# Antibody Fv variants against a bacterial DUF503 domain-containing protein

Target, a bacterial DUF503 domain-containing protein: MIIGTLIMSIHIPASESLKGKRAVLRSPLTRTRNSFNVSIAEVDHLDKWQRATIGVACVNTDQKHANATLDKVVELWNRESDLQILDYDISLETIGLEWS

Starting Fv, with heavy (HC) and light (LC) chains each numbered sequentially: VH: QVHLEESGGGLVKPGGSLRLSCVASGFTFSDYYMSWIRQAPGKGLEWLSYIYSGGTSISNADSMKGRFTISRDNARSSLYLQVHSLRVEDTAVYYCARNPREGKYLLSVIFHWGQGTLVTVSS VL: QSALTQPPSASGTPGQRVTISCSGSSSNSRFLSVHWYQQLPGTAPKLLIYSYNKRASGVPDRFSGSRSGTSASLAISGLRSEDEADYYCAALGAFSDLGVFGTGTKVTVL

A model of the two together, with the target as the first chain:
């Protein structure tokens, strides 16, 4: 079993309120949920007007497929003109299905 | 050819102030996030601050709080670090650093560094 | 404050392989992708490896990077005298937004 995770650190330079931040994030969050079999949420900087940390998780049997899915999520977010990815990390963990 | 030239370092007494400058050439300065990074003699690297192409600081090290201010002048292709209330532990080489171009991944990666300017804080 | 921990030194003879580790020191510290810098004596740092394992332009392929979970490693194969330098890992904190350098490793060629 493969667990894939993605963390993205986001800057939203034109945001002047938490409401403004949510408006910028709403579309890419919705499109990610609709386009990919992943769980996605803002997981940090919830009180910051111009920052967000986005967490993504998926389950798969194939490492290449899990990695490719998370790469496509990064590409979707990188196309957003109103935000900037500062950095991101993709991690793949193999979980054994048998406990000794 | 990308070039970053720091200046404004020197010898200063504790409690003093300096303005460090970095003049950039060989690229469109206003398209890039920029950083200041310092290194005390015989010590490691410390990332001080990270600034948006539009002039807002993204992140500041705790060591900067209340004493240092990062800014930029895109018309002059220049990055600045105003330092106040200097302490002996602020003695370091201060590097200007260019983050990747706005709209690219991995903006935190430093592909280009200046040669540094030395600040010595001594009585 | 969180740090990326590296061994303070490593050494080898010419032609040997040297490996340098980089890991977070706290469970409350999550870092994004790890990058590696070389600092030759008296010079500014230079990027070697970004995103754990991608070589910067002009970096010889004897420099390689890898990861295991949230830990990173830099390997120098075919060690040469010009590789004698300080090496730093670096990452952006996922939750702090602070760029952090590792504690540094001095590589000595014997």
């Amino acid at each position: 079993m493969i667990i894939g995770t993605l963390i993205m650190s986001i800057h939203i330079p034109a945001s002047e309120s938490l409401k403004g931040k949510r408006a910028v994030l709403r579309s890419p969050l919705t499109r990610t949920r609709n386009s990919f079999n992943v769980s996605i949420a803002e997981v940090d900087h919830l009180d910051k007007w111009q920052r967000a940390t986005i967490g993504v998780a998926c389950v798969n049997t194939d490492q290449k497929h899990a990695n490719a899915t998370l790469d496509k999520v990064v590409e979707l977010w990188n196309r957003e003109s109103d935000l900037q990815i500062l950095d991101y990390d993709i991690s793949l963990e193999t979980i054994g299905l048998e406990w000794s | 050819q990308v070039h970053l030239e720091e200046s404004g370092g020197g010898l200063v007494k504790p409690g003093g102030s300096l303005r460090l400058s970095c003049v950039a050439s060989g690229f469109t300065f206003s398209d890039y996030y920029m950083s200041w990074i310092r290194q005390a003699p015989g010590k490691g690297l410390e990332w001080l601050s990270y600034i948006y192409s539009g002039g807002t600081s993204i992140s500041n090290a705790d060591s900067m709080k209340g004493r240092f201010t990062i800014s930029r002048d895109n018309a002059r292709s220049s990055l600045y670090l105003q330092v106040h209330s200097l302490r002996v532990e602020d003695t370091a080489v201060y590097y200007c650093a260019r983050n990747p171009r706005e709209g690219k991944y991995l903006l935190s990666v430093i592909f280009h560094w200046g040669q540094g300017t030395l600040v010595t804080v001594s009585s | 404050q969180s740090a990326l921990t590296q061994p303070p030194s490593a050494s080898g003879t010419p032609g040997q392989r040297v490996t340098i580790s980089c890991s977070g020191s706290s469970s409350n510290s999550r870092f994004l992708s790890v990058h590696w810098y070389q600092q030759l004596p008296g010079t500014a740092p230079k990027l070697l490896i970004y995103s754990y394992n991608k070589r910067a332009s002009g970096v010889p392929d004897r420099f390689s990077g890898s990861r295991s979970g949230t830990s990173a490693s830099l390997a120098i194969s075919g060690l040469r005298s010009e590789d004698e330098a300080d090496y730093y890992c670096a990452a952006l904190g996922a939750f702090s937004d602070l760029g952090v350098f590792g504690t540094g490793t001095k590589v000595t060629v014997l």

All structures and effects described here were predicted by modelling, and none was tested experimentally.

## Loops facing the target's strands

Trial 1 combined LC Leu32Arg (CDR-L1) and LC Leu92His (CDR-L3), after which predicted binding was much weaker. LC Leu32 had packed against target Ile7, Asp87, Tyr88 and Asp89, and LC Leu92 against target Asp87. The variant could not be placed reliably on the target, so its contacts offered no explanation. The starting design remained the incumbent.

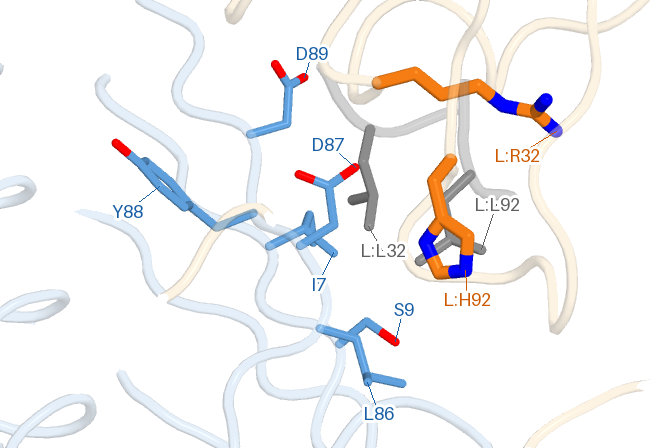
LC Leu32Arg and Leu92His (old side chains gray, new orange) with target Ile7 and Leu86 to Asp89 (blue). Throughout, dashed lines are the polar contacts of just the one model drawn; the text goes by what most predictions agree on, which may be fewer bonds.

In trial 2, calculations indicated that HC Tyr33Phe (CDR-H1) with HC Gly103Asp (CDR-H3) disfavored complex formation. Lacking the hydroxyl, HC Phe33 lost the hydrogen bond to target His11, along with its packing there. HC Asp103 gave up glycine's backbone hydrogen bond to target Gln84 and only grazed target Asn78. Either loss could have contributed, and the pair was discarded.

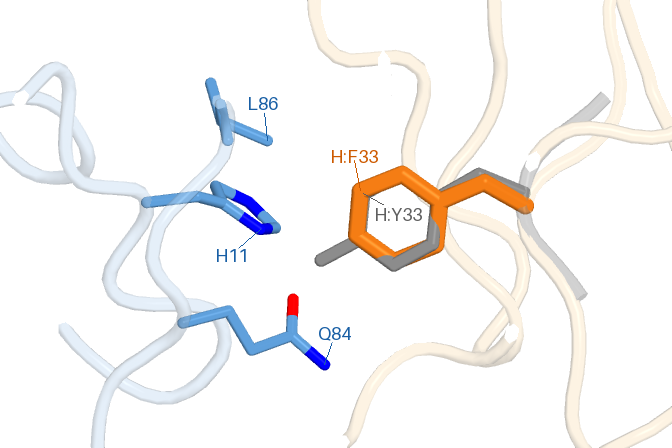
HC Tyr33Phe with target His11, Gln84 and Leu86.

Were the binder to take on HC Tyr33Trp and HC Tyr105Phe (CDR-H3), as in trial 3, the predicted result would be a loss of binding. HC Trp33 packed on target His11 and Leu86 but made no hydrogen bond. HC Phe105 kept tyrosine's contacts with target Val74, Asn78 and Tyr88 and added Ile85. Elsewhere, CDR-H2 packing and the HC Gly103 bond to target Gln84 were lost. Neither mutation was kept.

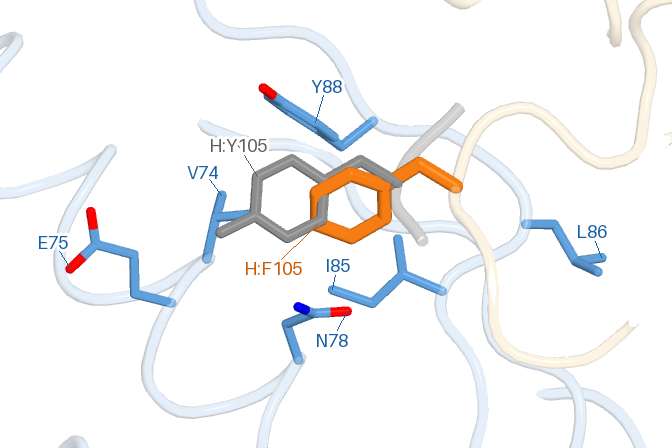
HC Tyr105Phe with target Val74, Asn78, Ile85 and Tyr88.

## CDR-H3 and its neighbors

Predicted binding after HC Arg101Pro and HC Glu102Val, both in CDR-H3, was stronger in trial 4. Neither residue at HC 101 made a stable target contact, whereas HC Val102 packed against target Gln84, which glutamate had only brushed. Proline may have stiffened the loop while valine supplied a compact nonpolar surface, although their effects were not separated. This variant became the incumbent.

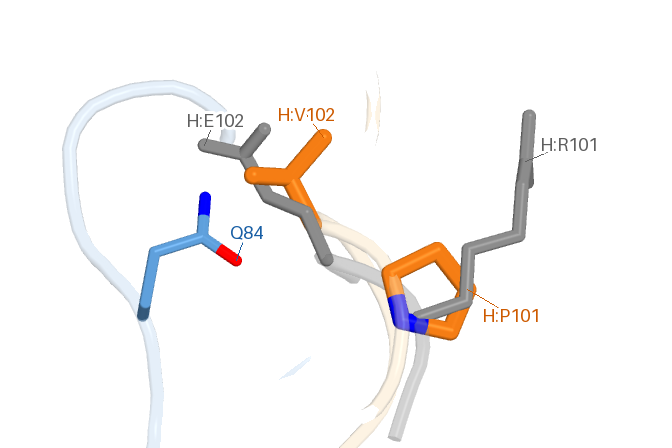
HC Arg101Pro and Glu102Val with target Gln84.

For trial 5, calculations indicated that HC Ser57Asp (CDR-H2) with HC Gly103Phe strongly disfavored complex formation. HC Asp57 kept serine's hydrogen bond to target His11 but merely packed on target Gln50, to which serine had also bonded. HC Phe103 lost the backbone bond to target Gln84, and neighboring HC residues 102, 105 and 107 lost packing, suggesting that the bulky ring disturbed the loop. The incumbent stood.

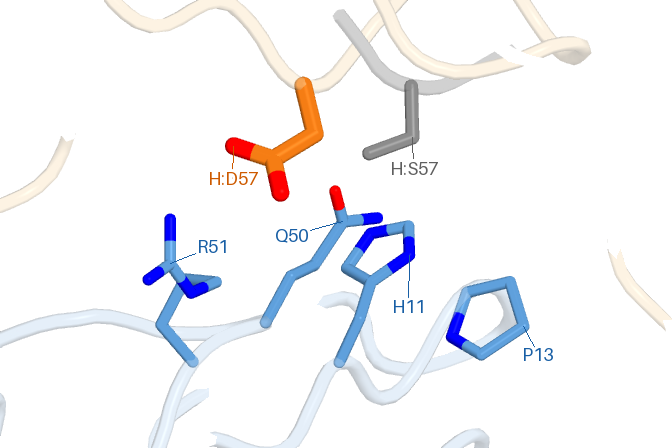
HC Ser57Asp with target His11 and Gln50.

Trial 6 introduced HC Tyr33Leu and LC Ser33Ala (CDR-L1), for which the predicted result was a large loss of binding. HC Leu33 made none of tyrosine's contacts with target His11 and Gln84. LC Ala33 lacked the hydroxyl that had bonded to the backbone of target Tyr88. Removing a polar anchor from each chain plausibly explained the loss, and both mutations were dropped.

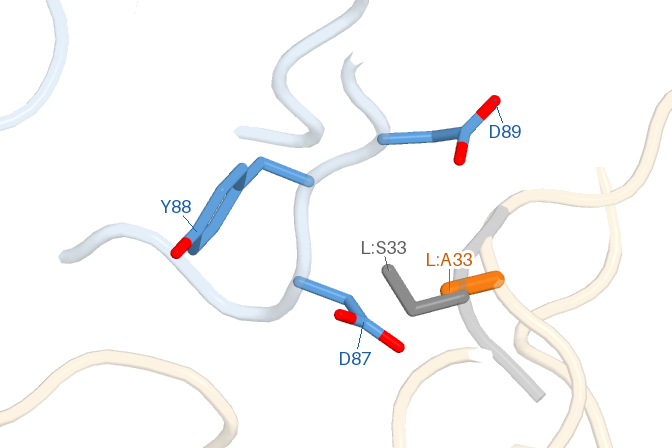
LC Ser33Ala with target Asp87, Tyr88 and Asp89.

In trial 7, modelled binding after HC Tyr105Pro and LC Gly93His (CDR-L3) was stronger. HC Pro105 still packed on target Asn78, Ile85 and Tyr88, although it gave up tyrosine's contact with target Val74 and a hydrogen bond to target Glu75 seen in the incumbent. HC Gly103 gained a backbone bond to target Asn78, so proline may have favored a better-fitting loop shape. LC 93 had no lasting target contact before or after. Both mutations were carried forward.

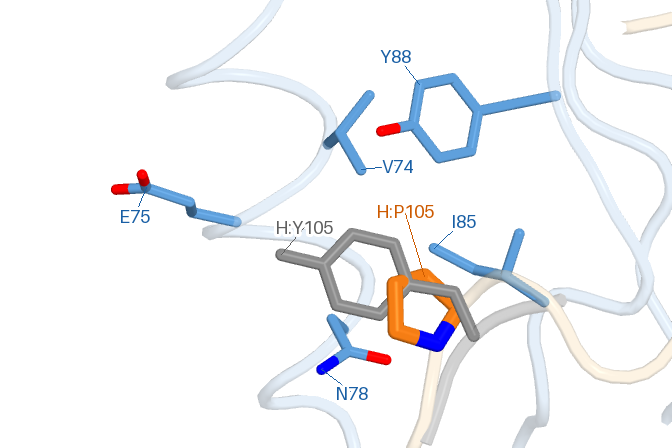
HC Tyr105Pro with target Val74, Glu75, Asn78, Ile85 and Tyr88.

## The light-chain face

Calculations for trial 8 indicated that LC Leu32Tyr with LC Leu92Tyr disfavored complex formation. LC Tyr32 reached target Met8 and Ser9 but left Asp89, and LC Tyr92 exchanged target Leu86 for Ser9. Hydrogen bonds from HC Ser108 to target Leu86 and from LC His35 to target Asp87 disappeared. The larger rings may have shifted the Fv along this strand, and they were not retained.

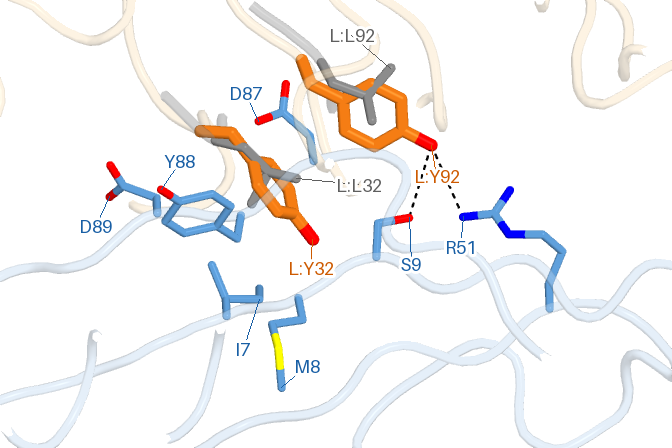
LC Leu32Tyr and Leu92Tyr with target Ile7 to Ser9 and Asp87 to Asp89.

With LC Arg30Gly (CDR-L1) and LC Gly99Leu (CDR-L3), in trial 9, the expected result was an improvement in binding. Glycine gave up the arginine's packing on target Ile7 and its salt bridge to target Asp89, while LC 99 had no stable target contact in either form. The contacts did not explain the gain, but the salt bridge appeared dispensable. This variant replaced the incumbent.

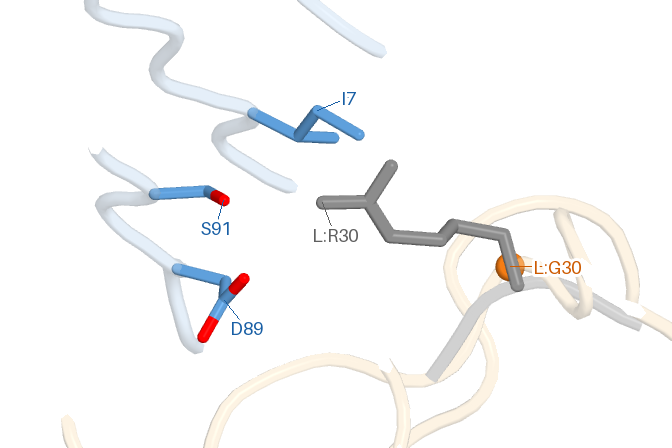
LC Arg30Gly with target Ile7 and Asp89.

## The CDR-H3 backbone, CDR-L1 and CDR-L2

Predicted binding after HC Leu107Pro (CDR-H3) and LC Asn53Asp (CDR-L2) was weaker in trial 10. HC Leu107 had packed on target Leu86 and paired with it backbone to backbone. Proline, which has no amide hydrogen to donate, lost that bond despite packing on target Gln84, Ile85 and Leu86. LC 53 held no target contact as either residue. The pair was rejected.

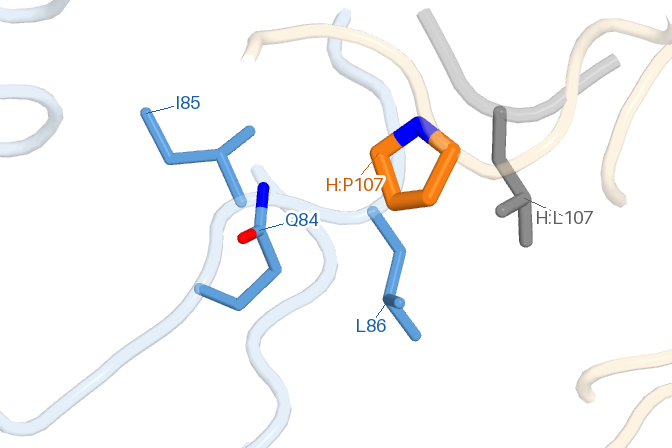
HC Leu107Pro with target Gln84, Ile85 and Leu86.

Trial 11 paired HC Leu107Pro with LC Gly30Val, and calculations indicated that this disfavored complex formation. The HC 107 backbone bond again disappeared, as did the HC Gly103 bond to target Asn78 and the packing of HC Pro105. LC Val30 added only a glancing contact with target Ile7. A similar result with different partners pointed to HC Pro107 as the likely cause, and the incumbent was retained.

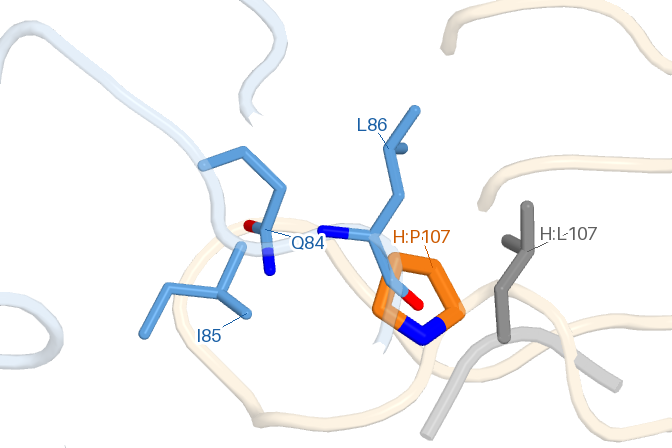
HC Leu107Pro with target Gln84 to Leu86.

For LC Lys54Asn and LC Ala56Pro, both in CDR-L2, the predicted result in trial 12 was essentially no change in binding. Neither position engaged the target before or after, consistent with this stretch lying outside the interface. The mutations were not adopted.

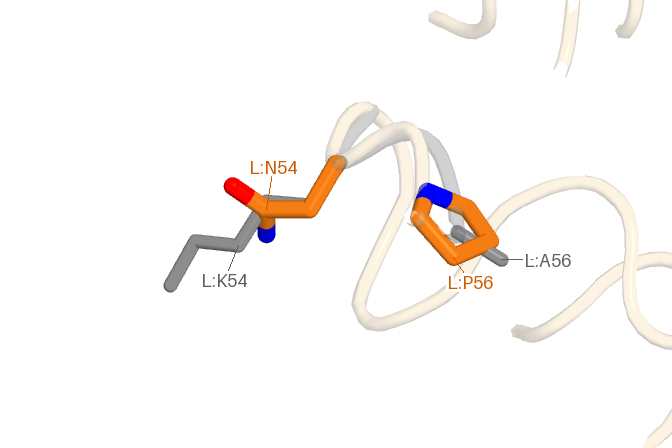
LC Lys54Asn and Ala56Pro, with no target residue near enough to be shown.

## CDR-L3 and the surrounding loops

In trial 13, computed binding after HC Gly103Leu and LC Ala94Pro (CDR-L3) was much weaker. HC Leu103 packed on target Ser81 and kept the backbone bond to target Gln84, but lost the one to Asn78. The backbone bond at LC 94 moved from target Thr53 to His45. Both loops may have been distorted, and neither mutation was kept.

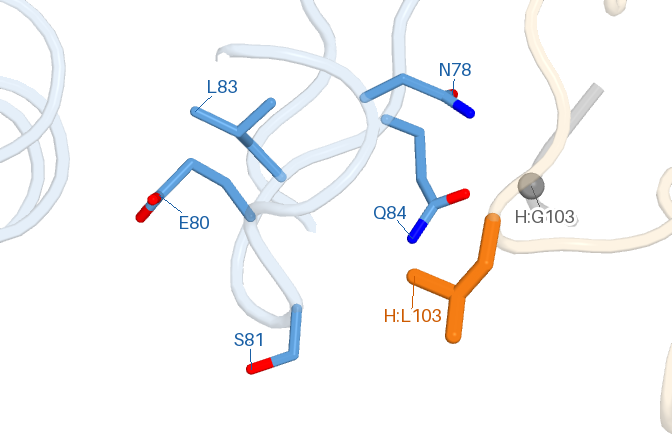
HC Gly103Leu with target Asn78, Ser81 and Gln84.

Calculations for trial 14 indicated that LC Ala94Leu with LC Asp97Glu (CDR-L3) was roughly neutral toward complex formation. LC Glu97 preserved aspartate's hydrogen bond to target His45 and salt bridge to target Arg51. LC Leu94 packed on target Ile7 and Thr53, perhaps offsetting the loss of alanine's backbone bond to Thr53 and of the LC Phe95 bond to target His45. The incumbent stayed.

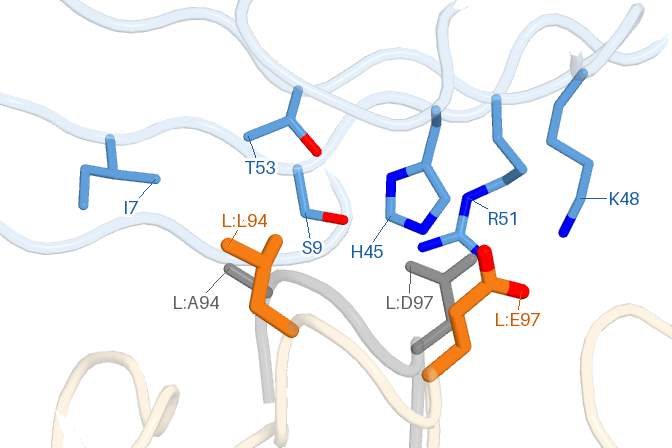
LC Ala94Leu and Asp97Glu with target Ile7, His45, Arg51 and Thr53.

Trial 15 made HC Ser59Thr (CDR-H2) and LC Leu32Phe, and the predicted result was a large loss of binding. HC 59 formed no stable target contact as either residue. Like tyrosine before it, LC Phe32 reached target Met8 and Ser9 and left Asp89, while CDR-L3 lost contacts with target Thr53 and Asp44. This suggested that an aromatic ring fitted the site poorly, and the pair was discarded.

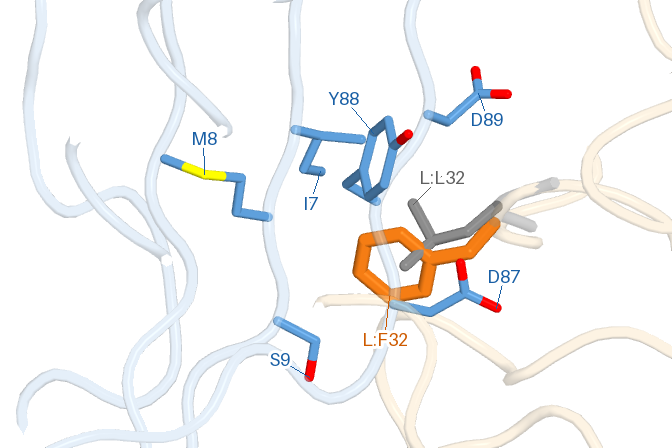
LC Leu32Phe with target Ile7 to Ser9 and Asp87 to Asp89.

Predicted binding after HC Tyr52Phe (CDR-H2) and HC Gly103Leu was weaker in trial 16. HC Phe52 packed on target His11 and Pro13 just as tyrosine had, whereas HC Leu103 again lacked the backbone bond to target Asn78. Position 103 was thus the likelier cause, possibly because glycine permits a conformation that other residues resist. The incumbent was unchanged.

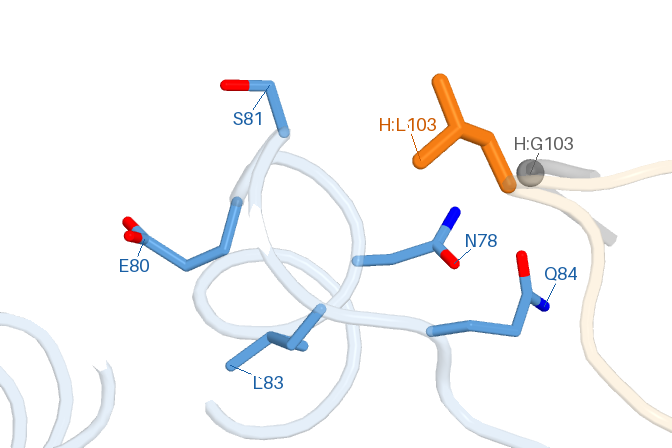
HC Gly103Leu with target Asn78 and Gln84.

In trial 17, calculations indicated that HC Val102Lys with LC Leu92Ile disfavored complex formation. HC 102 only skimmed target Gln84, both in the incumbent and as lysine. LC Ile92 kept leucine's packing on target Asp87 but lost Leu86, perhaps because it branches nearer the backbone. Neither mutation was adopted.

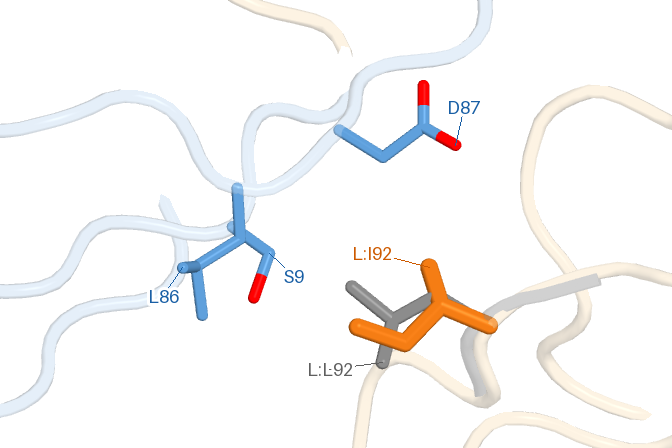
LC Leu92Ile with target Leu86 and Asp87.

## The complete interface

The best design came from trial 9 and carried HC Arg101Pro, Glu102Val and Tyr105Pro, with LC Arg30Gly, Gly93His and Gly99Leu. Its interface was modelled with confidence, and its predicted binding was much stronger than that of the starting Fv.

Final sequence: VH: QVHLEESGGGLVKPGGSLRLSCVASGFTFSDYYMSWIRQAPGKGLEWLSYIYSGGTSISNADSMKGRFTISRDNARSSLYLQVHSLRVEDTAVYYCARNPPVGKPLLSVIFHWGQGTLVTVSS VL: QSALTQPPSASGTPGQRVTISCSGSSSNSGFLSVHWYQQLPGTAPKLLIYSYNKRASGVPDRFSGSRSGTSASLAISGLRSEDEADYYCAALHAFSDLLVFGTGTKVTVL

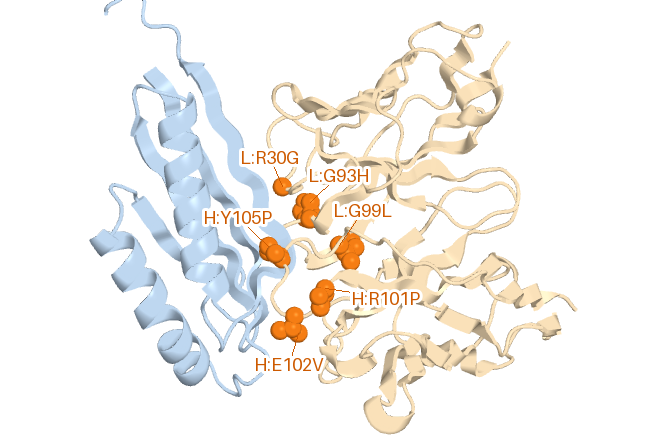
The final complex, with the target pale blue, the binder pale orange and side chains that differ from the start as orange spheres.

Because mutations were always made in pairs, preferences at individual positions remained inferences. The predictions favored a binder that gripped the target strand from Gln84 to Ile90 with hydrogen bonds and compact nonpolar side chains. In CDR-H3, that meant glycine at HC 103 bonding to target Asn78 and Gln84, proline at HC 105 against target Ile85 and Tyr88, and leucine at HC 107 pairing with the backbone of target Leu86. On the light chain, it meant leucines at LC 32 and 92 and a serine at LC 33 bonding to the backbone of target Tyr88. LC Tyr52 and Arg67, never varied, engaged target Asp89.

Beside that strand, the predictions favored a hydrogen-bonding tyrosine at HC 33 for target His11, and tolerated either acidic residue at LC 97 for target His45 and Arg51. They argued against any side chain at HC 103, proline at HC 107, aromatic or charged residues at LC 32, replacing LC Leu92, and removing the hydroxyls at HC 33 and LC 33.